Interviewer: The target is a nitroreductase domain-containing protein from Robiginitalea.

Target sequence: MAMERHLDALNWRYAVKKFDPERSLTAEQVDGLKRAFNLTATSYGLQPIQLVVLRHKTLQEELVVHSYGQRQVADASHLLIFCIEKAVDSAYIEAYFNRVREVRGTSGEILDPYRRELQQRFRGKPSEEVRIWATHQAYLAMGNLLTYCAFERIDSCPMEGFDPEAYDRVLGLEDRGLTAVLAMPVGYRSPEDIFSGFKKVRRKLERSVYTIEEK

Starting binder: MEKERKQMKEILDNYKKAARKGAMDHKHSPFSKETIQLIKEMDLDNISDEEFLKRFAEIEGFLDKLQ

Folding the sequences together gives this model.
């Protein structure tokens, strides 16, 4: 029963090709998306990601050309832009451990060895490696939100294909220390979207899932 | 079929407009110069249904959407 509803929701969603521009998410729905994003599990708990929640029709329209003509970014109720932190340095990591102390009350004596090891580990990483790692965390967040949207009956179109430098420029992300890596229009499908009737295509289950268990 | 072709034509026309504005020419673009030129020059009014569907599938493959 609960499992059936969850699987039905995952079948219900698809990459929407045409949104209904006359329908908007409620403030409660948007708040849910923000909260769900912030609850995403990330490596070390570092959250090297931020979400831009855009509802600004002039800016959304400007982004269409930078999304290769994909109207979904303008016609959807909101455009979600998954961004990564451009720098995960010692100060960033220290801020995380300050937050751990604030929330849990854990002493600095307990946390400091781990904080120093993590700072040393990141100090030794090439910036490209950190960027790739942070992008993996953004994919976790998008996967989390895809499922959340499905359960809440919110339509979405998860996108990799857009011009990230143009998004950074239009949205002023560099001044915030961010760069865009993923985009996801959210809203409600148009009744005219014929792609809503297409069967979902996946490999047969045994081709993608292999079980090892004791007989 | 008629409704399906209408929506697909609208989608392809938007890609063509973006290509003609130079939006696909940036350094991280998934589109080759050959593909960009093809998109710019598509004649959506005089193309067979088979060629139309082929172009749609090719261009959608470069857009890197999650299904």
């Amino acid at each position: 029963m609960a499992m059936e509803r969850h699987l039905d929701a995952l079948n219900w969603r698809y990459a929407v090709k045409k949104f209904d521009p006359e329908r908007s998410l409620t403030a409660e729905q948007v708040d849910g998306l923000k909260r769900a994003f912030n609850l995403t599990a990330t490596s070390y708990g570092l959250q090297p990601i931020q979400l831009v929640v855009l509802r600004h029709k002039t800016l959304q329209e400007e982004l269409v050309v930078h999304s290769y003509g994909q109207r979904q970014v303008a016609d959807a109720s909101h455009l979600l832009i998954f961004c990564i932190e451009k720098a995960v340095d010692s100060a960033y990591i220290e801020a995380y451990f300050n937050r751990v102390r604030e929330v849990r009350g854990t002493s600095g004596e307990i946390l400091d060895p781990y904080r120093r090891e993590l700072q040393q580990r990141f100090r030794g990483k090439p910036s490209e490696e950190v960027r790739i790692w942070a992008t993996h965390q953004a994919y976790l967040a998008m996967g989390n939100l895809l499922t959340y949207c499905a359960f809440e009956r919110i339509d979405s179109c998860p996108m990799e294909g857009f011009d990230p430098e143009a998004y950074d420029r239009v949205l002023g992300l560099e001044d915030r220390g961010l760069t865009a890596v993923l985009a996801m229009p959210v809203g409600y499908r148009s009744p005219e979207d014929i792609f809503s009737g297409f069967k979902k295509v996946r490999r047969k289950l045994e081709r993608s899932v292999y079980t090892i268990e004791e007989k | 079929m008629e409704k399906e072709r209408k929506q697909m034509k609208e989608i392809l026309d938007n890609y063509k407009k973006a290509a003609r504005k130079g939006a696909m020419d940036h350094k991280h673009s998934p589109f080759s110069k050959e593909t960009i030129q093809l998109i710019k020059e598509m004649d959506l009014d005089n193309i067979s249904d088979e060629e139309f569907l082929k172009r749609f599938a090719e261009i959608e493959g470069f857009l890197d959407k999650l299904q």

Designer: Every structure and outcome here is a model's prediction, and none has been checked by experiment.

Interviewer: In the binder's first helix, Tyr15 rests against the target's Gly69. What's the likely effect of Y15W?

Designer: Likely a loss in binding, so the starting design remains the template. The model cannot place this variant reliably. Tryptophan may be too bulky so close to the target's backbone.

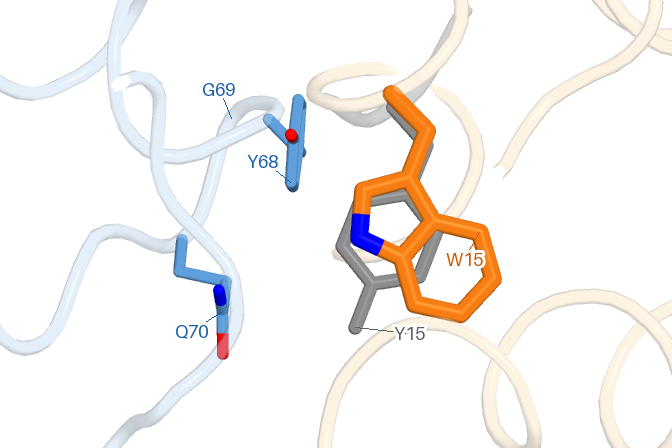
Y15W near target Tyr68, Gly69 and Gln70, with the old side chain gray, the new one orange and target residues blue. In every panel, a dashed line is a polar contact in that particular model; the text counts only contacts that most of the models share.

Interviewer: The binder's loop residue His26 hydrogen-bonds to target Tyr68 and touches Asp163. Could you help me understand how H26N affects recognition?

Designer: Predicted recognition improves, and this becomes the template. Asn26 hydrogen-bonds to both target residues, while binder His28 gains contact with target Pro164. The compact amide seems well sized to bridge the hydroxyl and carboxylate.

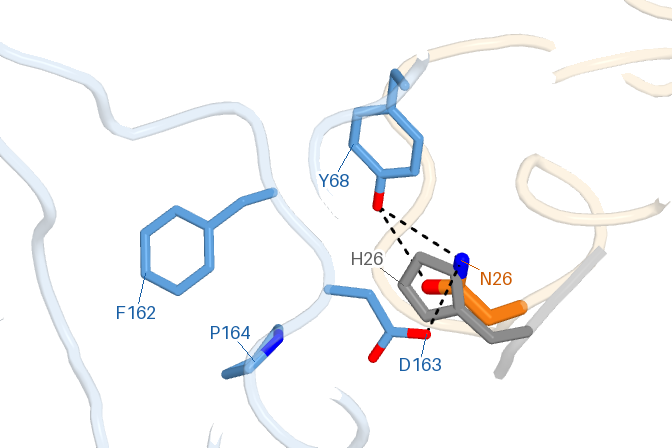
H26N near target Tyr68, Asp163 and Pro164.

Interviewer: Binder Ala18, in helix 1, touches target Tyr68, and Glu60, in helix 3, forms a salt bridge with target Lys17. Does A18K/E60F make the binder less effective?

Designer: Yes, far less in the prediction, so the template stays. No dependable binding arrangement emerges. Lysine could crowd a tight spot, and phenylalanine cannot form the salt bridge, but their effects can't be separated.

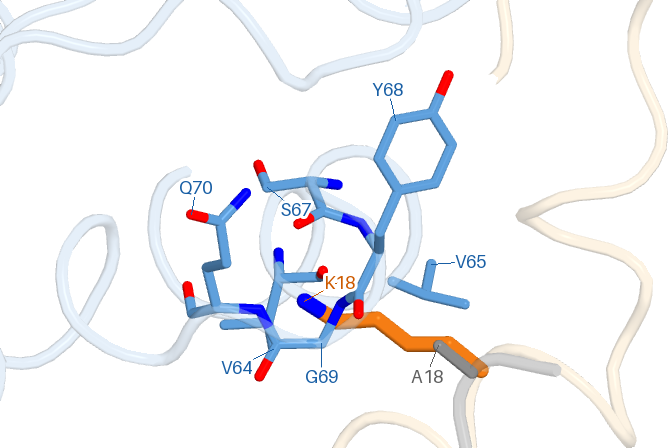
A18K, overlaid on the earlier pose, near target Val65 and Tyr68.

Interviewer: The binder's loop residue Met24 leans on target Tyr68, and Leu66, ending helix 3, meets target Met142, Pro158 and Glu160. What should we expect from M24L/L66V?

Designer: Likely a large loss in binding, and we drop both. Each new side chain keeps the same partners, so the contacts don't explain it.

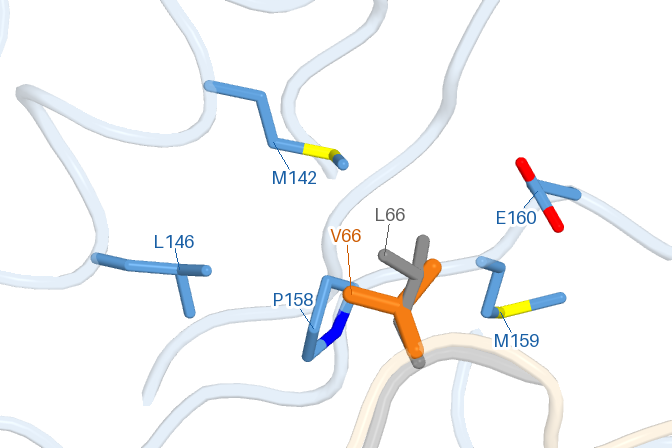
L66V near target Met142, Pro158 and Glu160.

Interviewer: Binder Asn26 bridges target Tyr68 and Asp163. How does N26K affect recognition?

Designer: Recognition is predicted to suffer, so asparagine stays. Lysine loses both hydrogen bonds and only grazes Asp163. Geometry apparently matters more here than opposite charge.

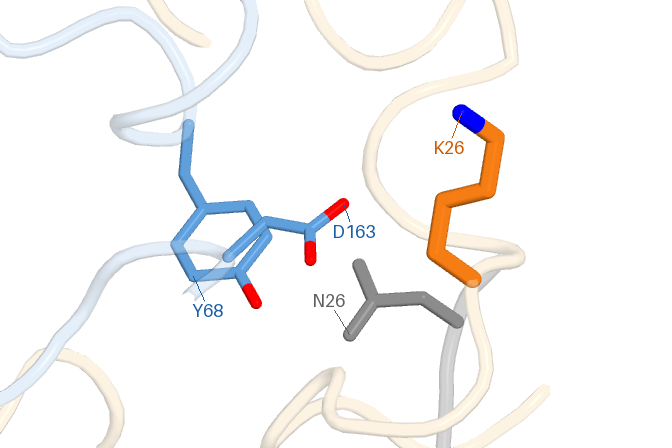
N26K near target Tyr68 and Asp163.

Interviewer: Back to binder Glu60 and its salt bridge with target Lys17. Does E60L weaken the binder?

Designer: Yes, in the model, so we keep glutamate. Leu60 touches target Phe195 instead, as does binder Ile11. That hydrophobic contact apparently fails to repay the lost charge pair.

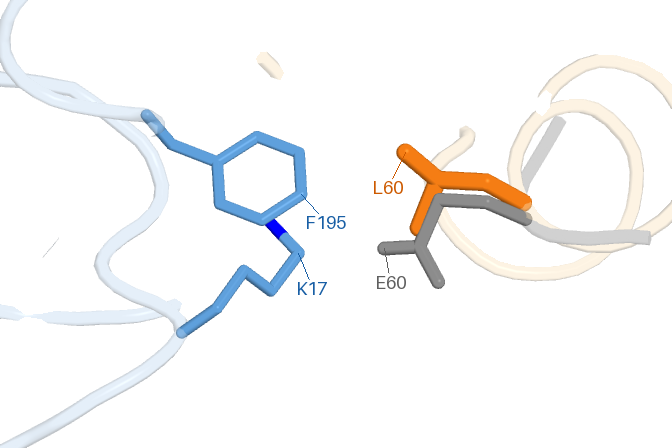
E60L near target Lys17 and Phe195.

Interviewer: In the template, binder Tyr15 lies against target Gly69 and Gln70. What's the likely effect of Y15M?

Designer: Likely a large gain in binding, giving a new template. Met15 only brushes target Tyr68 and Gly69, but binder Ala18 now reaches target Val65, and binder Phe56 moves from Phe195 to Ile194 and Phe198. Replacing the ring with a flexible chain may let the binder settle better. Glu60's salt bridge disappears, so it seems dispensable in this arrangement.

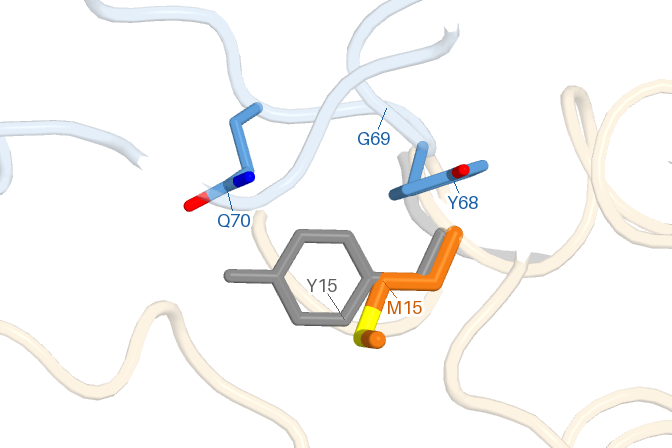
Y15M near target Tyr68, Gly69 and Gln70.

Interviewer: Binder Met24 touches target Tyr68. Asp64, in helix 3, touches target Met159 and hydrogen-bonds to the backbone of Glu160 and Gly161, close to Glu160's like charge. What does M24E/D64N do to recognition?

Designer: Predicted recognition suffers badly, and neither is kept. The model finds no convincing placement. Putting a charge against Tyr68's ring could outweigh any relief of repulsion, though either mutation might be responsible.

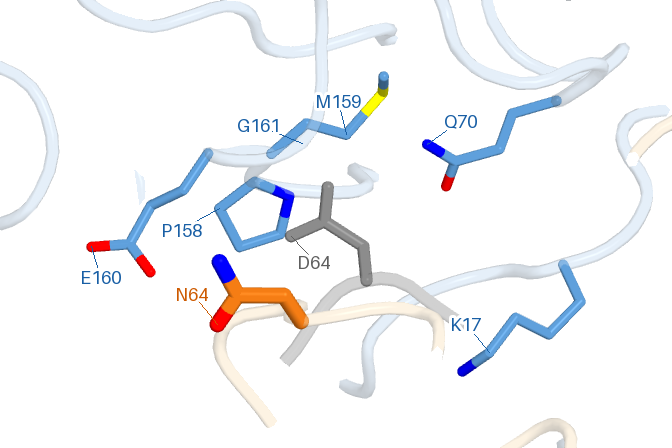
D64N near target Met159, Glu160 and Gly161.

Interviewer: Does D64I, at that same aspartate beside the target's backbone, make the binder less effective?

Designer: Yes, it is predicted to, so aspartate stays. Ile64 hydrogen-bonds to target Glu160 and Gly161 through its own backbone but loses the Met159 contact. Removing the like charge evidently isn't enough; this spot may prefer a polar side chain.

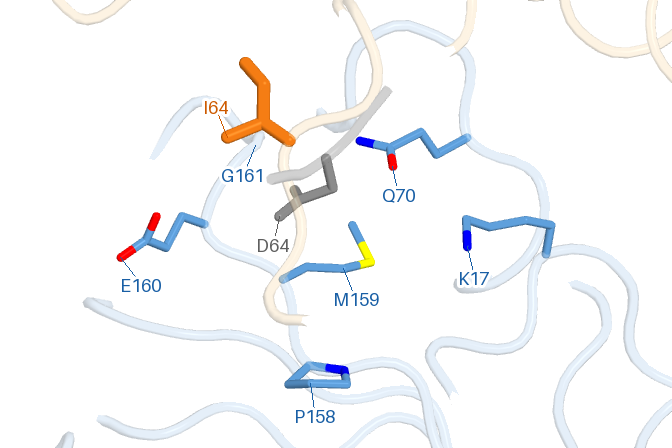
D64I near target Met159, Glu160 and Gly161.

Interviewer: Binder Glu4, early in helix 1, rests on target Ile194. What's the likely effect of E4F?

Designer: Likely no real change, so the template stands. Phenylalanine touches the same residue, and helix 3 trades some contacts for others. Extra hydrophobic surface seems to add little here.

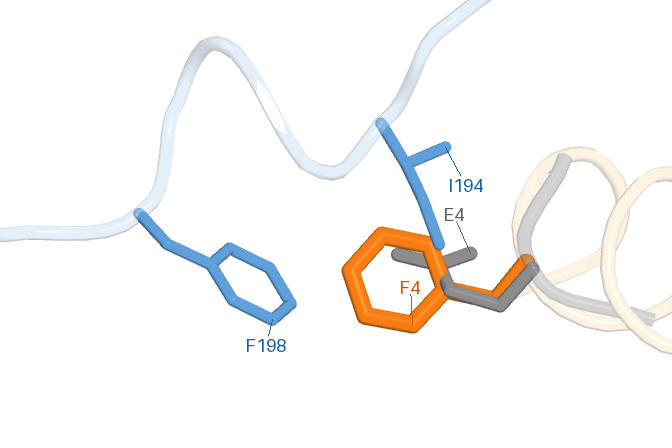
E4F near target Ile194 and Phe198.

Interviewer: The binder's loop residue Pro30 also touches target Tyr68. Can you explain how P30W affects recognition?

Designer: It suffers in the prediction, and proline stays. Tryptophan reaches target Glu160 and Gly161 as well, but binder Asn26 loses its hydrogen bond to Tyr68. The bulk, or the loss of proline's rigidity, may distort the loop.

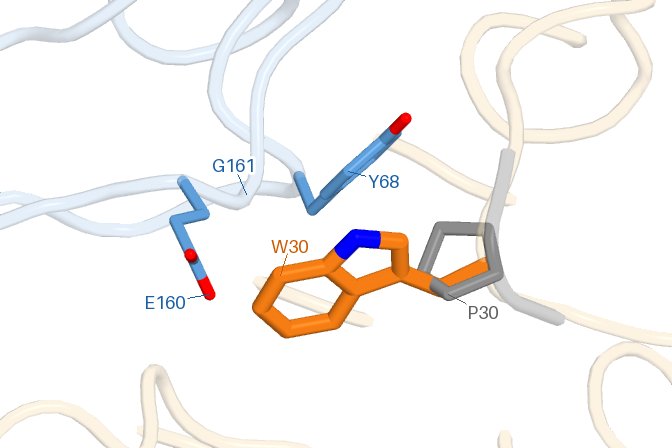
P30W near target Tyr68, Glu160 and Gly161.

Interviewer: Neither Asp25, in the binder's loop, nor Ala57, in helix 3, has a lasting target contact. Does D25E/A57E make the binder less effective?

Designer: No, it is predicted to be more effective, and both enter the template. Neither glutamate holds a steady contact either. Binder Leu66 gains contacts with target Tyr68 and Gln70 and a backbone hydrogen bond to Gly161, while binder His28 and Asp64 lose some contacts. The benefit looks indirect, and neither mutation can be credited alone.

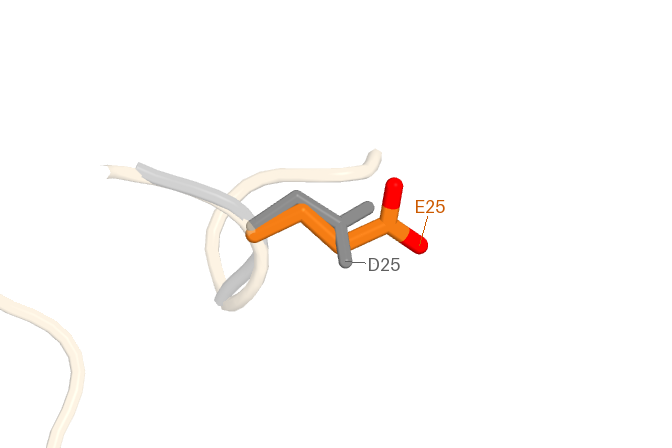
D25E, with no target residue close enough to draw.

Interviewer: The binder's loop residue His28 sits against target Pro164. What's likely to follow from H28Q?

Designer: Likely a large loss in binding, so histidine stays. The variant's position on the target becomes uncertain. Perhaps the flat ring fits against proline in a way a flexible amide can't.

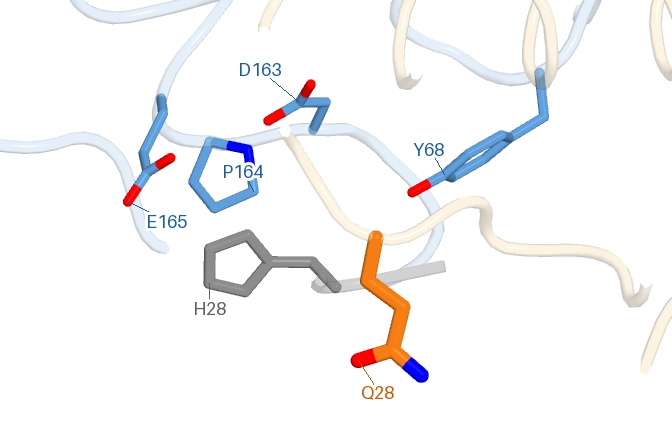
H28Q, overlaid on the earlier pose, near target Pro164 and Glu165.

Interviewer: Binder Asn26 hydrogen-bonds to target Tyr68 and touches Asp163, while Phe31, in the same loop, leans on Tyr68. How does recognition fare with N26R/F31N?

Designer: Far worse in the model, and the template is unchanged. Arg26 forms a salt bridge with Asp163, and Asn31 hydrogen-bonds to Tyr68. But the binder shifts, losing its Lys27 salt bridge to target Glu165 and its His28 contact with Pro164. The new polar bonds seem to cost the loop its fit, though I can't apportion the blame.

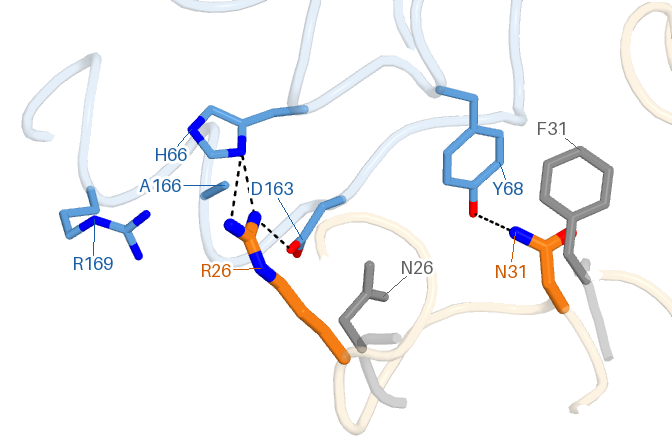
N26R/F31N near target Tyr68 and Asp163.

Interviewer: Binder Ala18 nestles against target Val65 and Tyr68, and the terminal Gln67 just skims target Lys17 and Glu160. Does A18I/Q67E weaken the binder?

Designer: Yes, greatly, by prediction, so both are dropped. No trustworthy complex appears. Crowding at position 18 would fit the A18K result, but neither mutation there is tried alone.

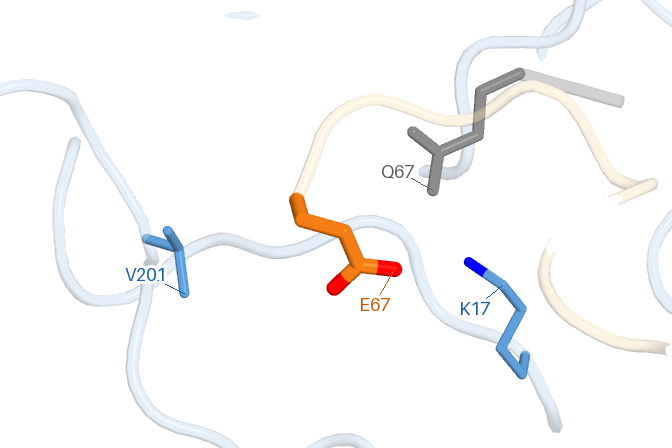
Q67E, overlaid on the earlier pose, near target Lys17 and Val201.

Interviewer: Binder Leu66 contacts target Tyr68, Gln70 and Gly161, with a backbone hydrogen bond to the glycine. What's the likely effect of L66T?

Designer: Likely a large loss in binding, so leucine stays. Threonine makes only glancing contact with target Glu160 and Gly161. Like the earlier valine, it is shorter and branches near the backbone, suggesting that leucine's reach and shape matter.

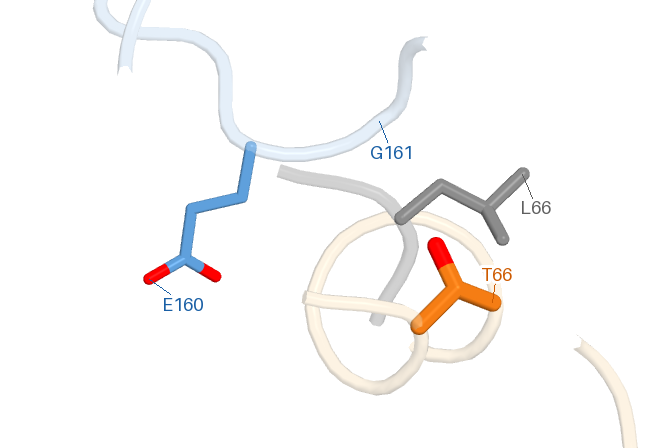
L66T near target Glu160 and Gly161, with the old binder overlaid on the new pose.

Interviewer: Binder Met24 still lies against target Tyr68. Could you help me understand the effect of M24I on recognition?

Designer: Predicted recognition suffers badly, and we keep methionine. Isoleucine still touches Tyr68, so the contacts offer no explanation. The loop may need methionine's flexible, unbranched chain, which would also fit the paired leucine and glutamate results.

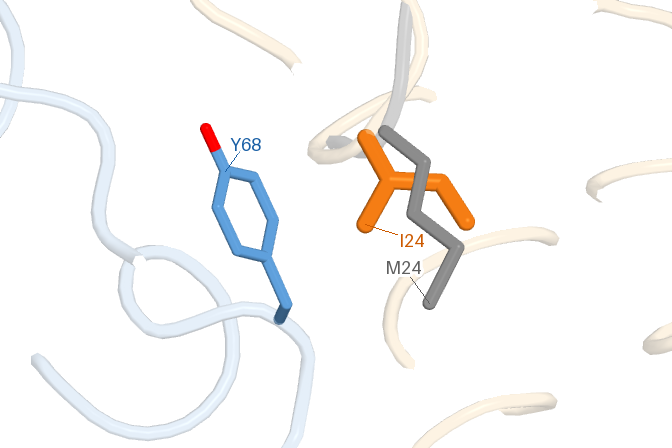
M24I near target Tyr68.

Interviewer: Which design comes out best overall?

Designer: The one carrying Y15M/D25E/H26N/A57E, which is predicted to bind far better than the start.

Final binder: MEKERKQMKEILDNMKKAARKGAMENKHSPFSKETIQLIKEMDLDNISDEEFLKRFEEIEGFLDKLQ

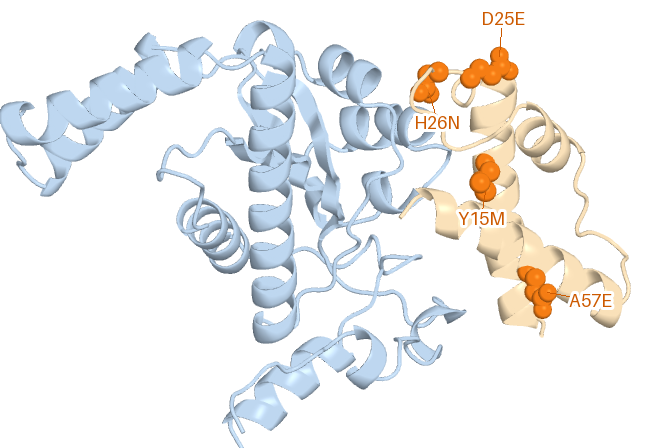
The final complex, with the target pale blue, the binder pale orange and the changed side chains as orange spheres.

Interviewer: So what does this target want from a binder?

Designer: The predictions favor surrounding target Tyr68 with the binder's Ala18, Met24, Ser29, Pro30, Phe31 and Leu66. They prefer methionine at 24, proline at 30 and leucine's reach at 66, with a short amide at 26 to hydrogen-bond to the tyrosine. Nearby, binder His28 offers a ring to target Pro164, and Lys27 a positive charge to Glu165.

A second patch, target Ile194, Phe195 and Phe198, takes the binder's hydrophobic Met8, Phe56 and Leu63. Binder Gln7 adds hydrogen bonds there, and Glu10 pairs with target Lys18.

The predictions favor flexible methionine over large rings at binder position 15, aspartate over isoleucine at 64 and, tentatively, a small residue at 18. They argue against long positive side chains at 26, branching at 24, shortening at 66, and bulk that adds contacts while disturbing the loop around Tyr68.